The target is a VbhA antitoxin domain-containing protein from Pseudomonadaceae.

Target sequence: MTGTQVRQQLLEAEARTWLRKGYTSPERIEELREFIGKKRGSAAVEQLVEEMRRQWGRRRDWLTPGGDGA

Its binding site is mostly helical. One end offers M1, G3, V6, R7 and L10, and the surface continues past A13, E14 and T17 to the aromatic W18, Y23 and F35, with charged K21, E31, K39 and R40 nearby. The binder is a 93-residue, three-helix minibinder that faces this site mainly with its first two helices.

Starting binder sequence: DEEEELEAGSELYNILKILKAIANAYSENLSSSVFEAIKSGDKKAKRKFNRFNKIRERFDKLADKIENGEITDPKELKKVAKKMIKAVEKALQ

All structures and outcomes here are computed, not measured, so read every effect on binding as a prediction. Substitutions are always in the binder, and each trial is built on and compared with the reference, the best design up to that point.

## Trial 1: S27A/S31A

Both serines lie in the binder's first helix. S27 rests against target T17 and W18, while S31 only grazes target K21 and Y23.

The variant scores far above the starting design and becomes the reference, so both alanines carry forward. The binder shifts, placing A27 against target A13, E14 and T17, and A31 against target W18 and K21, although the hydrogen bond from binder N24 to target T17 disappears. Alanine favors helices and has no hydroxyl to bury, which probably suits this close approach. The gain cannot be divided between the two substitutions.

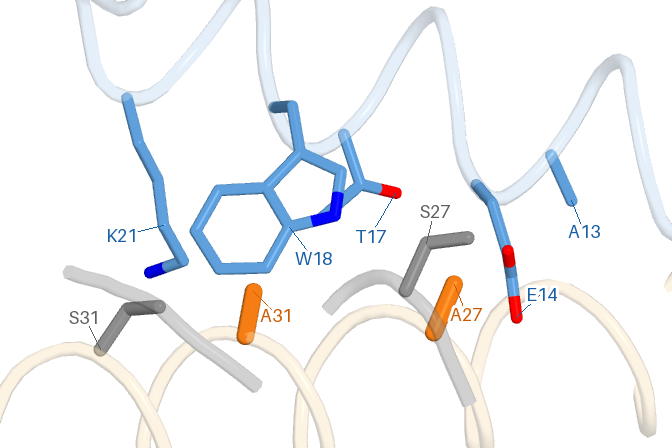
S27A/S31A near target A13, E14, T17, W18 and K21, with the old binder overlaid on the new pose, old side chains in gray, new ones in orange and target residues in blue. Each close-up shows one of several predicted models, with close polar atoms joined by dashes; the text goes by what most predictions agree on, which may be fewer bonds.

## Trial 2: L16K/L92S

Binder L16, in the first helix, touches target M1 and Q9 and has a backbone hydrogen bond with Q9. L92, in the third helix, has no lasting contact with the target.

The pair scores about level with the reference and is not kept. K16 preserves the M1 contact and the hydrogen bond but no longer packs against Q9, and S92 stays off the interface. Lysine's long hydrocarbon stem may substitute adequately for leucine here.

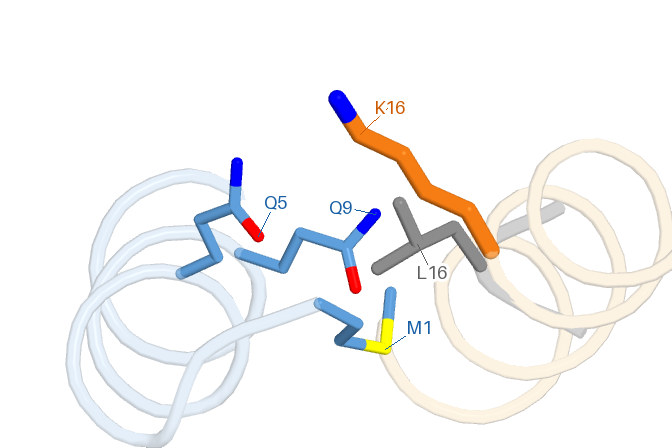
L16K beside target M1, Q5 and Q9.

## Trial 3: F49E/L77I

In the second helix, binder F49 lies against target F35, I36 and K39. Binder L77, in the third, touches target M1.

This design scores below the reference. I77 still reaches M1, and E49 forms a salt bridge with K39 but gives up target F35 and I36. An exposed ion pair may be poor compensation for nonpolar packing, though L77I could also contribute.

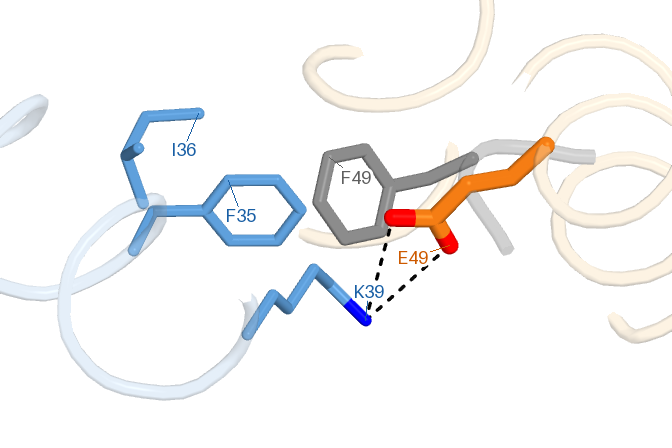
F49E with target F35, I36 and K39.

## Trial 4: I38M/A63S

Binder I38, late in the first helix, contacts target E31 and F35. At the other end of the site, the second helix's A63 nestles against target G3, V6 and R7.

Together the substitutions score below the reference. M38 retains only target F35. S63 hydrogen-bonds to target R7 and the G3 backbone but loses V6. New hydrogen bonds need not help, since a hydroxyl must shed water to form them. That cost, or methionine's greater flexibility, could explain the decline.

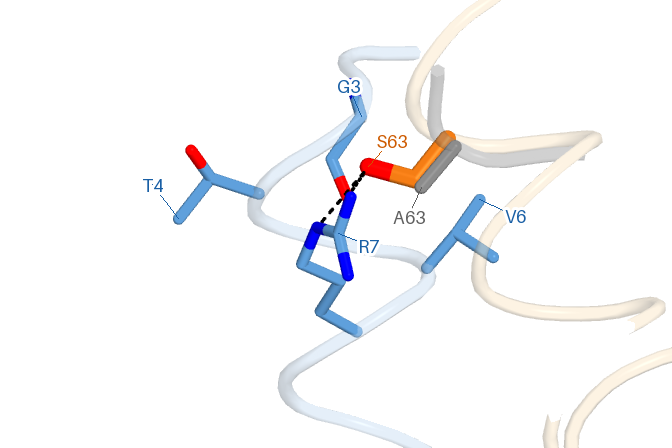
A63S among target G3, T4, V6 and R7.

## Trial 5: F49L

This time binder F49, whose ring meets target F35, I36 and K39, changes alone.

Leucine scores far below the reference. It reaches only target F35, and the hydrogen bond between binder N53 and target R40 is lost, although binder R56 gains a salt bridge with target E14. Being hydrophobic is apparently not enough: the position seems to need the ring's breadth to span this patch.

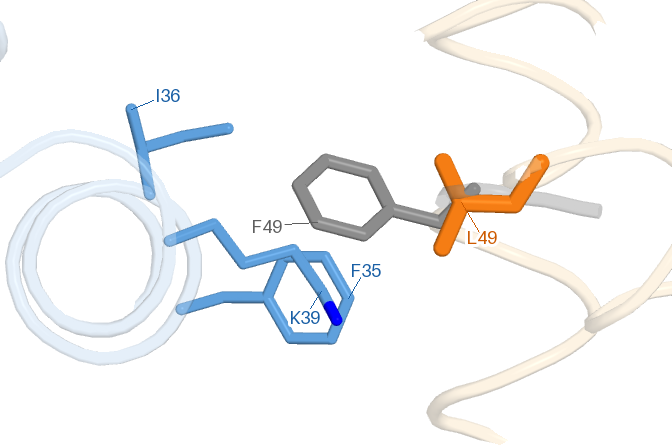
F49L facing target F35, I36 and K39.

## Trial 6: A23V/N50M

Binder A23 in the first helix sits against target L10, and N50 in the second just brushes target K39.

The result scores far below the reference. V23 still touches L10 and M50 now lies along K39, but the backbone hydrogen bonds linking binder L16 and K20 to target Q9 are gone. Branched valine may push the first helix out of place, although the methionine's role cannot be separated.

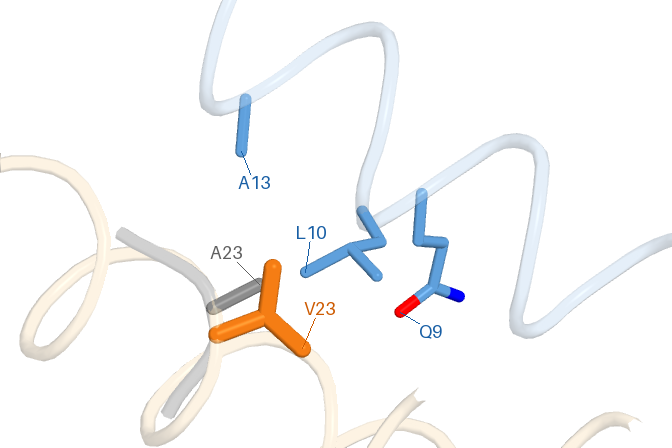
A23V near target Q9, L10 and A13.

## Trial 7: A31Y

Tyrosine replaces binder A31, which is tucked against target W18 and K21.

On its own, this substitution scores far below the reference. Y31 touches the same residues, so the contacts do not explain the drop. One plausible reading is that the space is too tight for a ring.

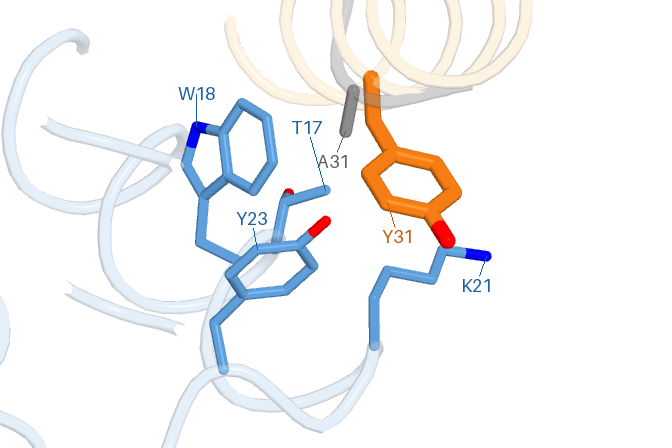
A31Y alongside target T17, W18, K21 and Y23.

## Trial 8: L30R/R56T

Binder L30, in the first helix, makes only glancing contact with target E14 and R40. Binder R56, in the second, leans on target L10 and R40, despite sharing the latter's positive charge.

The variant scores far below the reference. Its placement on the target is too uncertain to assign new contacts. Arginine at position 30 might be repelled by R40, or the short threonine might leave a gap, but both ideas are speculation.

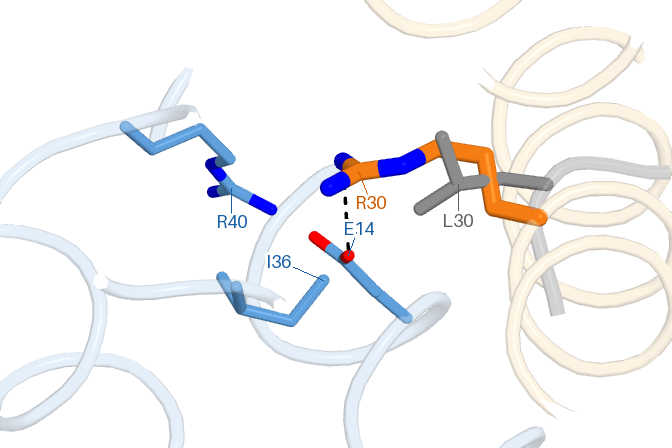
L30R shown with target E14, I36 and R40.

## Trial 9: G9A/D60F

Binder G9 lies in the first helix without a stable target contact. D60, in the second, forms a salt bridge with target R7.

This pair scores above the reference, and both substitutions carry forward. F60 lies against target R7 and L10, while A9 remains off the interface. Binder L19 and F59 also pick up target V6, and binder L30 settles against target E14. The ring probably covers L10 and the hydrocarbon part of R7, while alanine may steady the helix. Neither is tested alone.

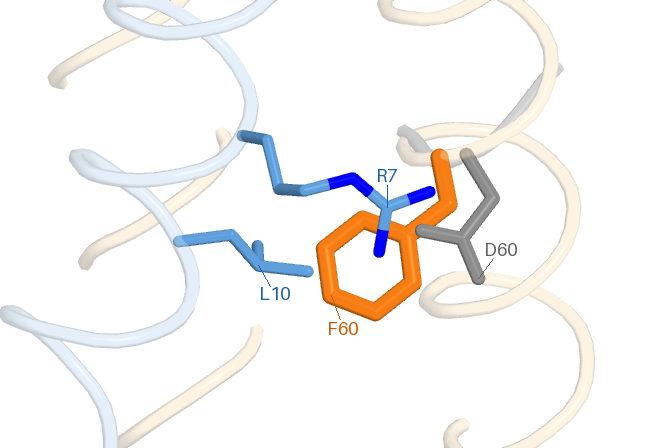
D60F next to target R7 and L10.

## Trial 10: N53D

Binder N53, in the second helix, hydrogen-bonds to target R40. Aspartate has nearly the same shape but carries a negative charge.

The change scores far below the reference, even though D53 forms a salt bridge with R40. The contacts alone cannot account for this. Removing water from a carboxylate may cost more than the ion pair returns.

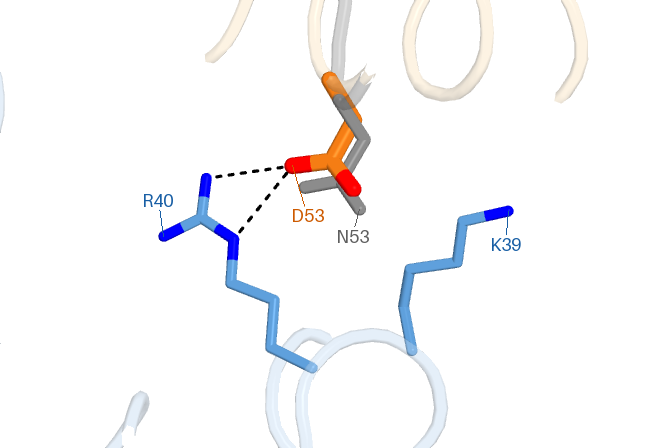
N53D with target K39 and R40.

## Trial 11: F60W

Binder F60, resting on target R7 and L10, becomes the larger tryptophan.

Tryptophan scores far below phenylalanine. W60 keeps R7 but trades L10 for target Q47, and binder L19 loses target V6. The bigger ring likely turns away from the nonpolar patch, suggesting that coverage of L10 matters more than size.

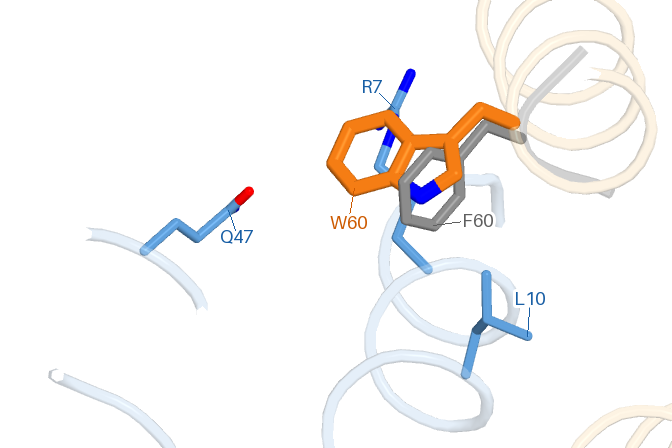
F60W near target R7, L10 and Q47.

## Trial 12: A23K/E28D

Both positions belong to the binder's first helix, where A23 contacts target L10 and E28 lightly touches target T17.

The combination scores far below the reference. K23 leaves L10 for target Q9 and A13, while D28 remains marginal. As with valine, a larger residue at position 23 accompanies a loss, hinting at limited room. Aspartate's poor helix-forming tendency could also be responsible.

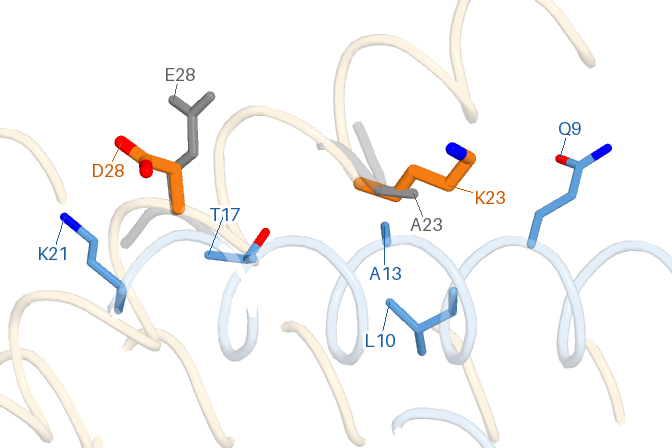
A23K/E28D with target Q9, L10, A13, T17 and K21.

## Trial 13: A63R/I66M

Near the end of the binder's second helix, A63 fits against target G3, V6 and R7, and I66 against target T2 and G3.

The design scores far below the reference, and no reliable binding arrangement emerges. Arginine would bring bulk and positive charge to a close contact beside target R7. That is a likely cause, though it is not isolated from I66M.

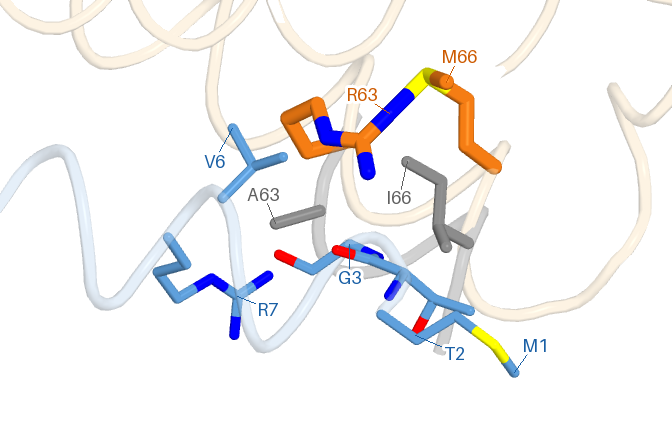
A63R/I66M shown with target M1, T2, G3, V6 and R7.

## Trial 14: L30N/V34F

Along the binder's first helix, L30 touches target E14, and V34 sits against target W18 and F35.

These substitutions score far below the reference. N30 exchanges its E14 contact for a hydrogen bond to target R40. F34 keeps valine's partners, but binder A37 loses target F35. The ring may wedge the surfaces apart, or asparagine may fill leucine's space poorly.

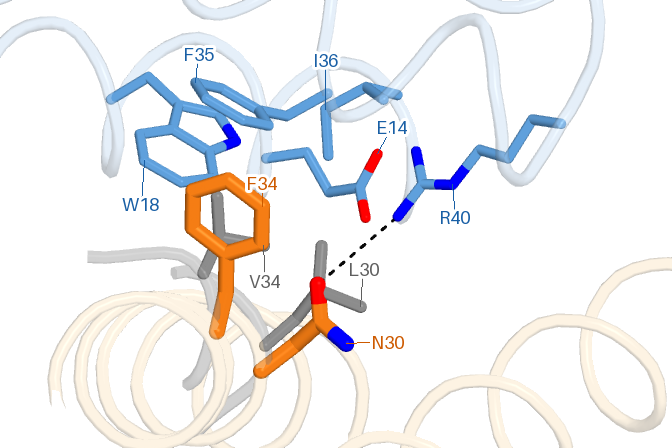
V34F and L30N among target E14, W18, F35, I36 and R40.

## Trial 15: F35I

The binder's own F35, in its first helix, contacts only target Y23 in the reference.

Isoleucine scores above phenylalanine here and is kept. I35 holds on to Y23 and adds target W18 and K21, while binder I66 regains target M1. The compact, branched side chain probably fits among these residues better than a flat ring.

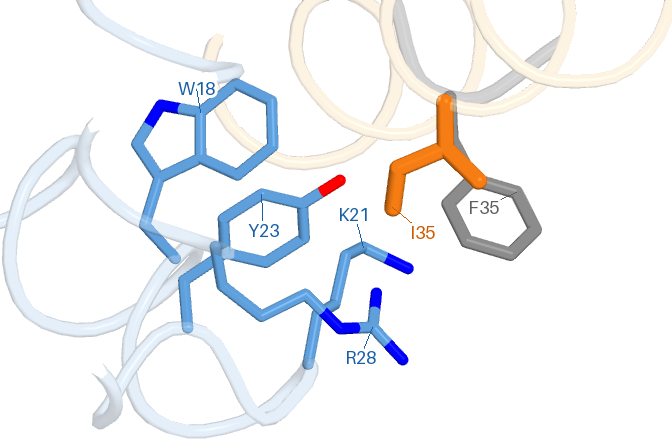
Binder F35I beside target W18, K21, Y23 and R28.

## Trial 16: I38M/F49L

Two earlier substitutions are combined. Binder I38 touches target E31 and F35, and binder F49 now touches target F35 and K39.

The pair scores below the reference. Each new side chain retains only target F35, and the hydrogen bond from binder N53 to target R40 again disappears. This echoes F49L alone and supports the value of the ring, while leaving the separate effect of I38M unresolved.

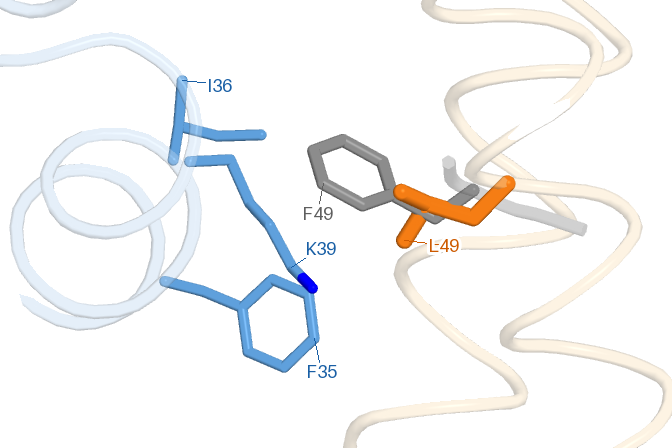
F49L in relation to target F35, I36 and K39.

## The resulting design

The best design is the one from trial 15, carrying G9A/S27A/S31A/F35I/D60F. It scores far above the start, and its interface is predicted with confidence.

Final binder sequence: DEEEELEAASELYNILKILKAIANAYAENLASSVIEAIKSGDKKAKRKFNRFNKIRERFFKLADKIENGEITDPKELKKVAKKMIKAVEKALQ

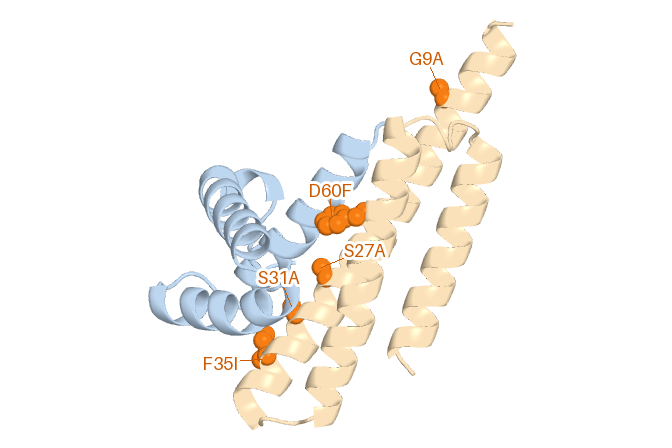
The whole final complex, with the target in pale blue, the binder in pale orange and side chains that differ from the start as orange spheres.

## What this target wants

The predictions favor small side chains where the helices come close: alanine at binder positions 27 and 31, along target A13 to K21, and probably at 23 and 63, facing target L10 and G3. Around target W18, Y23 and F35 they favor compact, branched residues, most clearly binder I35, with V34 and I38 supported only by paired changes.

Phenylalanine is preferred at binder position 49, across target F35 and K39, and at 60, over target R7 and L10. Target R40 is better matched by neutral binder N53 than by aspartate. Binder Y26 also hydrogen-bonds to target E14 and R40, and binder D64 pairs with target R7, though neither position is tested.

The models argue against adding bulk at the close contacts, swapping either phenylalanine for a merely similar residue, or giving up nonpolar packing to gain a hydrogen bond or salt bridge.